The target is a MarR family transcriptional regulator from Bacillales.

Target sequence: MNQFEQLLIALKQVHESFVDIIQSNDDSGLTHANMFLLFMIHGQGSIKTTDISKYFDITPGAATAIADKLESLGLIARERDKKDRRVVVISLTDQGKEFLQRKRNKNVKLFEEILKDFTYEEITSVISSLQKITQAIAIYKGSK

Starting nanobody, numbered sequentially along the chain: EVQLVESGGGLVQAGGSLRLSCVASGIIPPSLNMAWYRQPPGNERDWVATIILDKTFYADSVKGRFTVSRDNAKNTLYLQMNSLEPEDTATYYCWDVLQEIWGQGTLVTVSS

This is the structural model for those sequences.
Amino acid sequence: MNQFEQLLIALKQVHESFVDIIQSNDDSGLTHANMFLLFMIHGQGSIKTTDISKYFDITPGAATAIADKLESLGLIARERDKKDRRVVVISLTDQGKEFLQRKRNKNVKLFEEILKDFTYEEITSVISSLQKITQAIAIYKGSK
Amino acid sequence: EVQLVESGGGLVQAGGSLRLSCVASGIIPPSLNMAWYRQPPGNERDWVATIILDKTFYADSVKGRFTVSRDNAKNTLYLQMNSLEPEDTATYYCWDVLQEIWGQGTLVTVSS
């Protein structure tokens, strides 16, 4: 088996295992897409419903449904723009910010347990290798 | 330990342009998920622009005038600011979304 084929298989297996263990330990009832939307709002402070549709390549109705769910959980707040009432701006509530922090802390603790037999040096080496791969892909995309 | 350092701020006339840079210092390069914020004098920090992987997002107040980009070979985040207005006067910060690390800030002053 070619070394690069082995690498692609390893990356796929790690990704699938990561997604599975995070979802198996999630008691919030939120999908991966819901969690990623919260992450996006966190990074932007606020977003428009149309930005959700654009990023996920879904209908405005589907984007509204996701926003409805997150608002019902108290994680986001919606306001209509004063200048254009068709525009809905969403942002994280304080509860939403706390939820993301608790989720981050829970996932860190989970991985501390899963990888408890790894040394500090082993964890650091994995992080460094993954960052090198990510950077190489980014450089390749920019050189096109 | 990663530190973010912004540069490129200064005094510019209304209608002018500036390009801000944000460089990570340290062993580990910054993440692919970065943002620009600004803090006008006496006000809270406001979101300006975000780049997540290859996708960019902008606040309405800057859309069409500002462009965020990244030079992956140099691990440098840029904010190109065109058609500057006095309301754009602020300290501009870069932010690593995943690591939640702020830069020190660079002051942009737009005079009328």
């Amino acid at each position: 088996m070619n070394q690069f084929e082995q690498l692609l298989i390893a990356l796929k297996q790690v990704h699938e295992s990561f997604v599975d263990i995070i979802q198996s330990n999630d008691d919030s009832g939120l999908t991966h897409a819901n969690m990623f939307l919260l992450f996006m709002i966190h990074g932007q402070g606020s977003i428009k419903t149309t930005d959700i549709s654009k990023y996920f390549d879904i209908t405005p109705g589907a984007a509204t449904a996701i926003a409805d769910k997150l608002e019902s959980l108290g994680l986001i707040a919606r306001e209509r723009d004063k200048k254009d009432r068709r525009v809905v701006v969403i942002s994280l509530t304080d509860q939403g910010k706390e939820f993301l922090q608790r989720k981050r802390n829970k996932n860190v603790k989970l991985f501390e347990e899963i990888l408890k037999d790894f040394t500090y040096e082993e964890i650091t080496s994995v992080i460094s290798s993954l960052q090198k791969i990510t950077q190489a892909i980014a450089i390749y995309k920019g050189s096109k | 330990e990663v530190q973010l350092v912004e540069s490129g701020g200064g005094l510019v006339q209304a209608g002018g342009s500036l390009r801000l840079s944000c460089v990570a210092s340290g062993i580990i390069p910054p993440s692919l998920n970065m943002a620009w914020y600004r803090q006008p004098p006496g006000n809270e920090r406001d979101w300006v622009a975000t780049i997540i992987l290859d996708k960019t997002f902008y606040a309405d107040s800057v859309k069409g005038r500002f462009t965020v980009s990244r030079d992956n070979a140099k691990n440098t985040l840029y904010l190109q600011m065109n058609s500057l207005e006095p309301e754009d006067t602020a300290t501009y910060y870069c932010w690593d979304v995943l690591q939640e690390i702020w830069g020190q800030g660079t002051l942009v002053t737009v005079s009328s």

All structures and outcomes described here are computational predictions, and none has been checked by experiment.

## Round 1: positions 33, 50 and 95

The starting nanobody is the first reference. Each of its binding loops receives a mutation: asparagine 33 to isoleucine in CDR1, threonine 50 to histidine in CDR2 and tryptophan 95 to alanine in CDR3. The reference has no reliable placement on the target, so the old residues' contacts are unknown.

The combination is predicted to weaken binding and is dropped. The variant cannot be placed reliably either, leaving no contacts to explain the result.

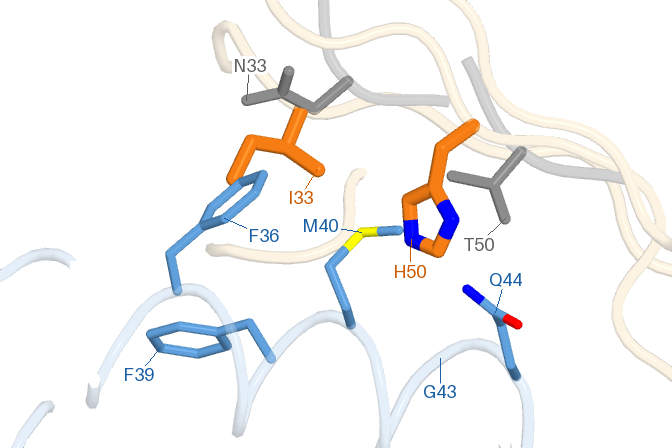
Threonine 50 to histidine and asparagine 33 to isoleucine (old side chains gray, new ones orange), with target Phe36, Phe39, Met40, Gly43 and Gln44 in blue. These views use one predicted model apiece and draw its polar contacts as dashes; the description keeps to bonds found in a majority of the models.

## Round 2: position 32

The mutation is leucine 32 to proline, at a CDR1 position with no assignable partner. The modelled interaction gets weaker, and leucine stays. Proline restricts the backbone, but the binding geometry remains too uncertain to tell whether that matters.

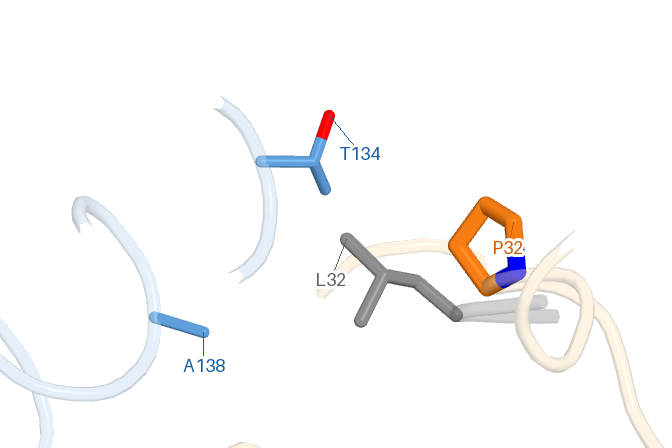
Leucine 32 to proline, with target Thr134 and Ala138.

## Round 3: positions 29, 32 and 57

Proline 29 to lysine and leucine 32 to threonine make CDR1 more polar, while phenylalanine 57 to tyrosine adds a hydroxyl in CDR2. The original contacts are undefined. This variant is predicted to bind more weakly and is set aside, still without a dependable orientation.

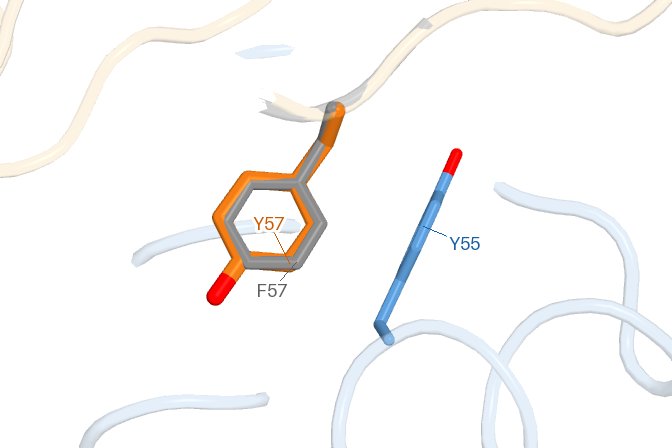
Phenylalanine 57 to tyrosine, with target Tyr55 and the old binder laid onto the new pose.

## Round 4: positions 52, 54 and 57

CDR2, whose partners are unresolved, takes isoleucine 52 to tyrosine, aspartate 54 to glutamate and phenylalanine 57 to asparagine. The modelled interface deteriorates, so the reference stands. No trustworthy structure emerges to show why.

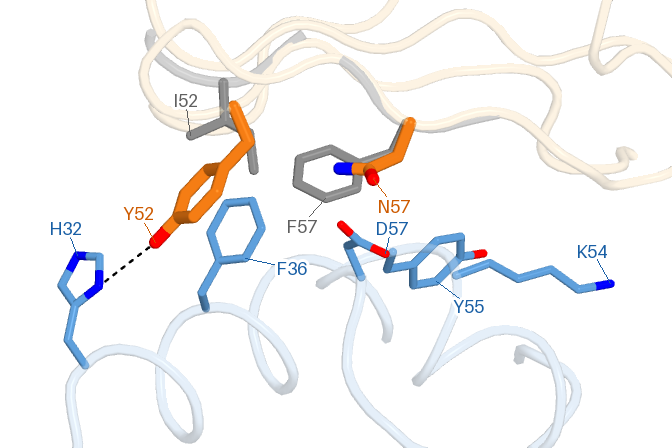
Phenylalanine 57 to asparagine and isoleucine 52 to tyrosine, with target His32, Phe36 and Tyr55 and the old binder laid onto the new pose.

## Round 5: positions 28, 95 and 98

Isoleucine 28 to alanine trims CDR1, while tryptophan 95 to phenylalanine and leucine 98 to arginine give CDR3 a smaller ring and a positive charge. None of the old residues has a known contact. Together the mutations are predicted to weaken binding, and they are discarded. The placement remains uncertain.

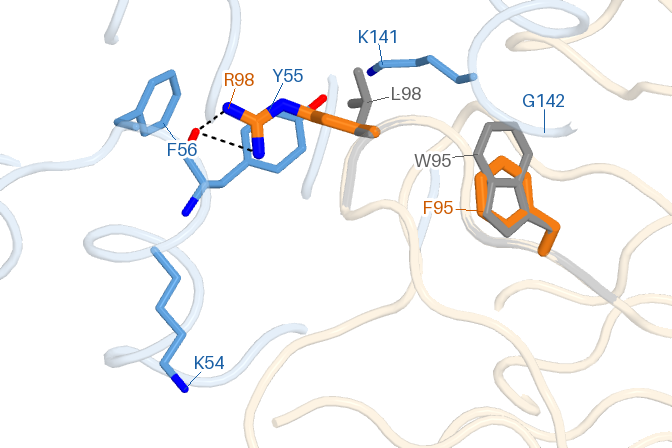
Leucine 98 to arginine and tryptophan 95 to phenylalanine, with target Lys54, Tyr55, Phe56 and Lys141 and the old binder laid onto the new pose.

## Round 6: positions 32, 52 and 54

Leucine 32 to threonine in CDR1 accompanies isoleucine 52 to proline and aspartate 54 to serine in CDR2, again at positions without defined partners. The modelled interaction gets weaker, with no credible complex to interpret. The starting nanobody remains the reference.

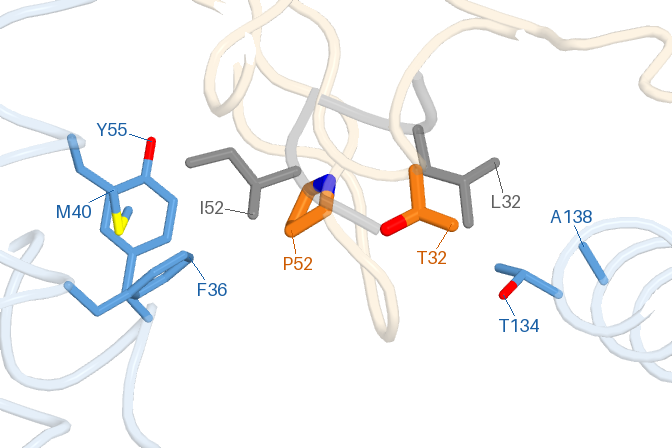
Leucine 32 to threonine and isoleucine 52 to proline, with target Phe36, Met40, Tyr55, Thr134 and Ala138.

## Round 7: positions 33, 52 and 98

The mutations are asparagine 33 to isoleucine in CDR1, isoleucine 52 to methionine in CDR2 and leucine 98 to tyrosine in CDR3. What the old residues touch is unknown.

The variant is predicted to bind far more tightly and becomes the reference. It now settles onto a helical surface, where its Ile33 rests against target Phe39, its Met52 against target Phe36 and Met40, and its Tyr98 against target Phe39 and Arg104. The loops probably cooperate to bury this hydrophobic patch. No single mutation can take the credit, and Ile33 did not suffice alongside different mutations in round 1.

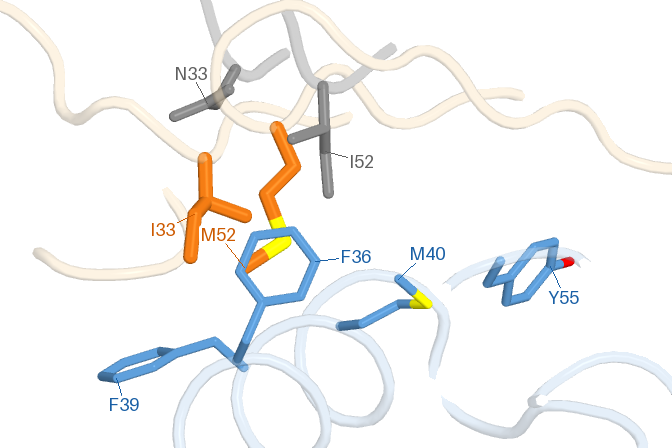
Isoleucine 52 to methionine and asparagine 33 to isoleucine, with target Phe36, Phe39, Met40 and Tyr55.

## Round 8: position 35

Alanine 35 to arginine replaces a small CDR1 residue that just grazes target Gly43. The modelled interface deteriorates sharply, and alanine is retained. The nanobody loses its defined placement, plausibly because a long, charged side chain cannot fit so close to the target helix.

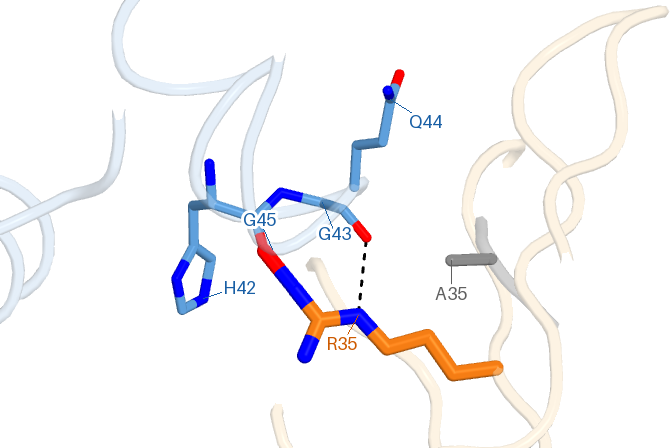
Alanine 35 to arginine, with target His42, Gly43, Gln44 and Gly45.

## Round 9: positions 32, 50 and 100

This round combines leucine 32 to methionine in CDR1, threonine 50 to serine in CDR2 and glutamate 100 to aspartate in CDR3. In the reference, Leu32 has no persistent partner, Thr50 lightly brushes target Gly43 and Gln44, and Glu100 forms a hydrogen bond with target His42.

The modelled interaction gets stronger, and all three mutations enter the reference. Met32 likewise lacks a lasting contact, Ser50 keeps the same light touch, and Asp100 trades the hydrogen bond for a glancing approach to target Arg104. These contacts do not explain the gain.

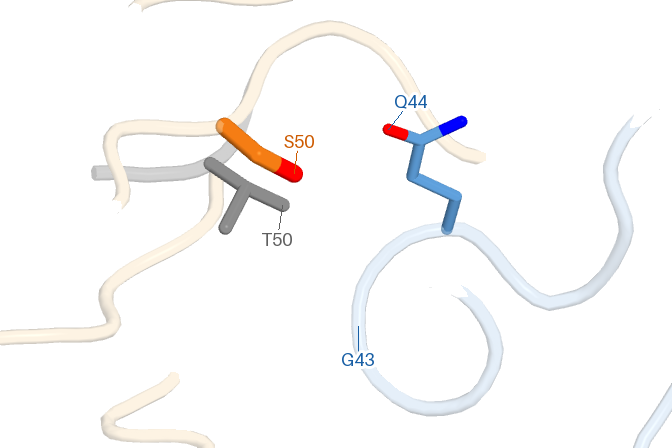
Threonine 50 to serine, with target Gly43 and Gln44.

## Round 10: position 57

Phenylalanine 57 to valine puts a branched aliphatic group in place of a CDR2 ring that lies against target Met40 and Tyr55. The mutation is predicted to weaken binding greatly and is not kept.

Val57 meets target Gln44 instead. Elsewhere, binder Tyr37 loses its hydrogen bond to the backbone of target Gly45, binder Met52 its contact with target Phe39, and binder Asp60 its salt bridge with target Lys48. Valine seems too short to replace the ring, and the wider losses suggest that the nanobody shifts.

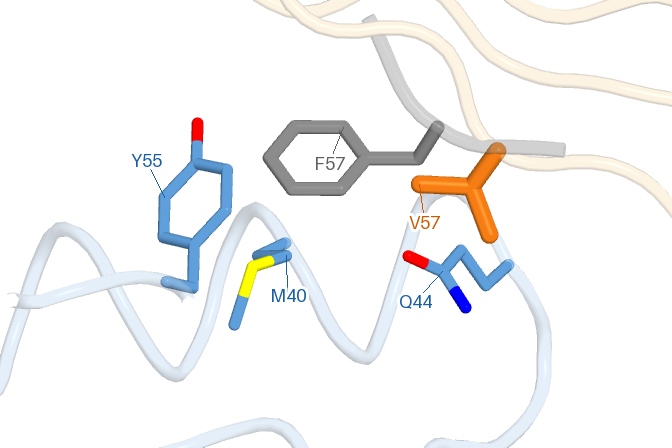
Phenylalanine 57 to valine, with target Met40, Gln44 and Tyr55.

## Round 11: position 57 again

Phenylalanine 57 to serine exchanges the same ring, seated on target Met40 and Tyr55, for a small polar group. The variant is predicted to bind much more weakly, so Phe57 stays.

Ser57 forms a hydrogen bond with target Gln44 and still contacts target Tyr55, but like valine it does not reach Met40. A new hydrogen bond apparently cannot repay the loss of a broad nonpolar surface here.

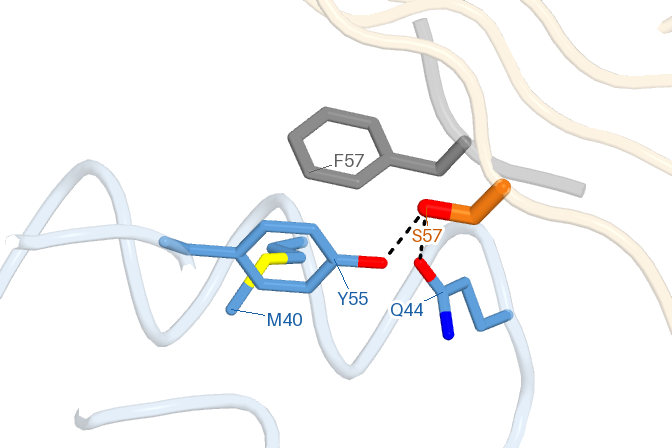
Phenylalanine 57 to serine, with target Met40, Gln44 and Tyr55.

## Round 12: positions 27, 50 and 98

The mutations are isoleucine 27 to threonine in CDR1, serine 50 to aspartate in CDR2 and tyrosine 98 to phenylalanine in CDR3. Binder Ile27 makes a backbone hydrogen bond to target Gln131, and Ser50 skims target Gly43 and Gln44. Tyr98 lies against target Phe39 and Arg104, with a backbone hydrogen bond to the latter.

The modelled interaction gets far weaker, and the reference is unchanged. The variant has no dependable placement. Burying a charge at position 50 may be costly, but that cannot be separated from the other mutations.

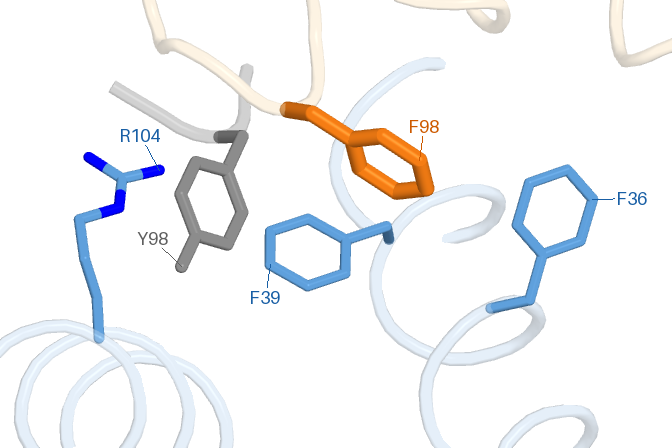
Tyrosine 98 to phenylalanine, with target Phe36, Phe39 and Arg104.

## Round 13: positions 29, 52 and 98

Proline 29 to threonine joins methionine 52 to phenylalanine and tyrosine 98 to leucine, one in each loop. Binder Pro29 contacts target Gln131, Met52 spans target Phe36, Phe39 and Met40, and Tyr98 engages target Phe39 and Arg104 as before.

The set is predicted to weaken binding severely and is rejected. New contacts cannot be assigned with confidence. Reshaping two partners of target Phe39 may spoil the fit even though both replacements are hydrophobic, and Thr29 could also contribute.

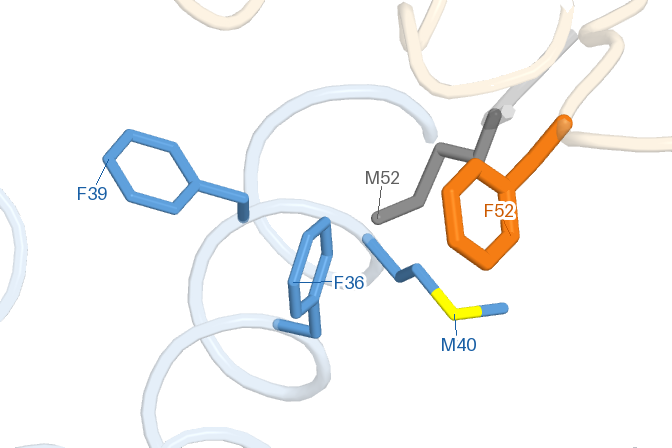
Methionine 52 to phenylalanine, with target Phe36, Phe39 and Met40.

## Round 14: position 29

Proline 29 to valine alters only the CDR1 residue that leans on target Gln131. The modelled interface improves, and this variant becomes the reference.

Val29 keeps the same partner, while binder Tyr37 loses its hydrogen bond to the backbone of target Gly45, so the contacts offer no clear reason. Valine may relax proline's backbone constraint while preserving a compact nonpolar surface.

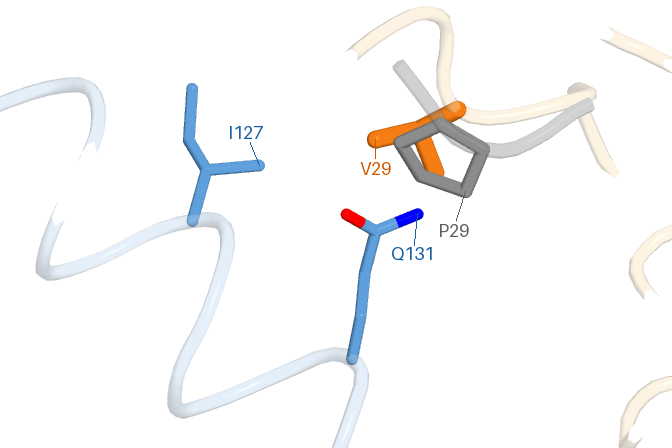
Proline 29 to valine, with target Ile127 and Gln131.

## Round 15: position 55

Lysine 55 to methionine removes a charge from a CDR2 residue in marginal contact with the target's Tyr55. The nanobody is predicted to bind far more weakly, and lysine is retained.

The complex is no longer well defined, which so slight a contact does not explain. The charge may matter for the loop's shape or for longer-range electrostatics.

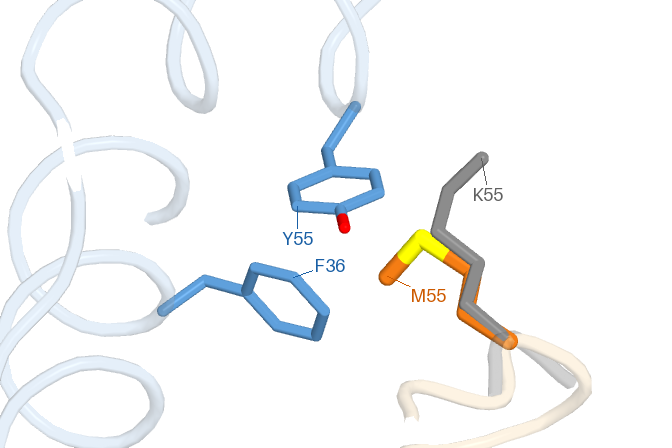
Lysine 55 to methionine, with target Phe36 and Tyr55 and the variant laid onto the earlier design's pose.

## Round 16: positions 33, 95 and 98

Isoleucine 33 to valine in CDR1 comes with tryptophan 95 to phenylalanine and tyrosine 98 to asparagine in CDR3. Binder Ile33 and Tyr98 both press on target Phe39, and Trp95 covers target His42 and Gly43.

The modelled interface deteriorates greatly, and the mutations are dropped. Phe95 and Asn98 keep their predecessors' partners, but Val33 has no persistent contact. Hydrogen bonds return from binder Tyr37 to the backbone of target Gly45 and from binder position 100 to target His42, without compensating. Thinner coverage of Phe39 is a likely cause, although all three side chains shrink together.

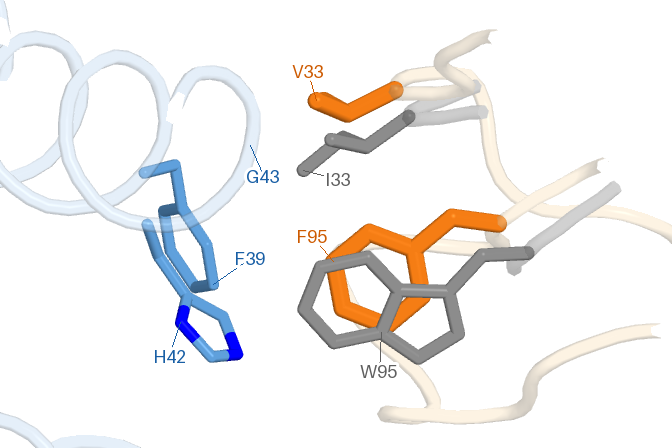
Tryptophan 95 to phenylalanine and isoleucine 33 to valine, with target Phe39, His42 and Gly43.

## What the predictions favor

The best design is the reference from round 14, which is predicted to bind far more tightly than the start and has a confidently modelled interface. It carries Ile33, Met52 and Tyr98 from round 7, Met32, Ser50 and Asp100 from round 9, and Val29.

Final sequence: EVQLVESGGGLVQAGGSLRLSCVASGIIVPSMIMAWYRQPPGNERDWVASIMLDKTFYADSVKGRFTVSRDNAKNTLYLQMNSLEPEDTATYYCWDVYQDIWGQGTLVTVSS

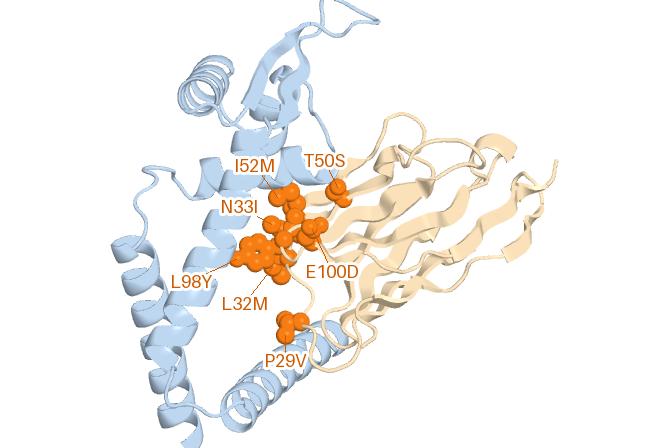
The whole final complex, with the target pale blue, the binder pale orange and side chains that differ from the start as orange spheres.

The predictions favor broad nonpolar coverage of the target's helical patch of Phe36, Phe39 and Met40. The binder supplies aliphatic Ile33 and aromatic Tyr98 for Phe39, flexible Met52 for Phe36 and Met40, and Leu53 for Phe36. The case for a large ring is most direct at position 57, where phenylalanine reaches target Met40, Gln44 and Tyr55 and neither valine nor serine can substitute.

Around target Gly43, a close fit appears to be preferred. Binder Trp95 and Val97 cover target His42 and Gly43, framework Tyr37 forms a hydrogen bond with the Gly43 backbone, and framework Trp47 rests on target Gln44. Small, uncharged residues seem to suit binder positions 35 and 50. Farther along the target, Thr124 and Gln131 meet the binder's aliphatic Ile27 and Val29, respectively, and binder Gln99 adds a backbone hydrogen bond to target Arg104.

The models argue against arginine at binder position 35, methionine in place of Lys55, and shrinking positions 33, 95 and 98 together. On this surface, they favor preserving well-fitted hydrophobic contact over gaining individual hydrogen bonds.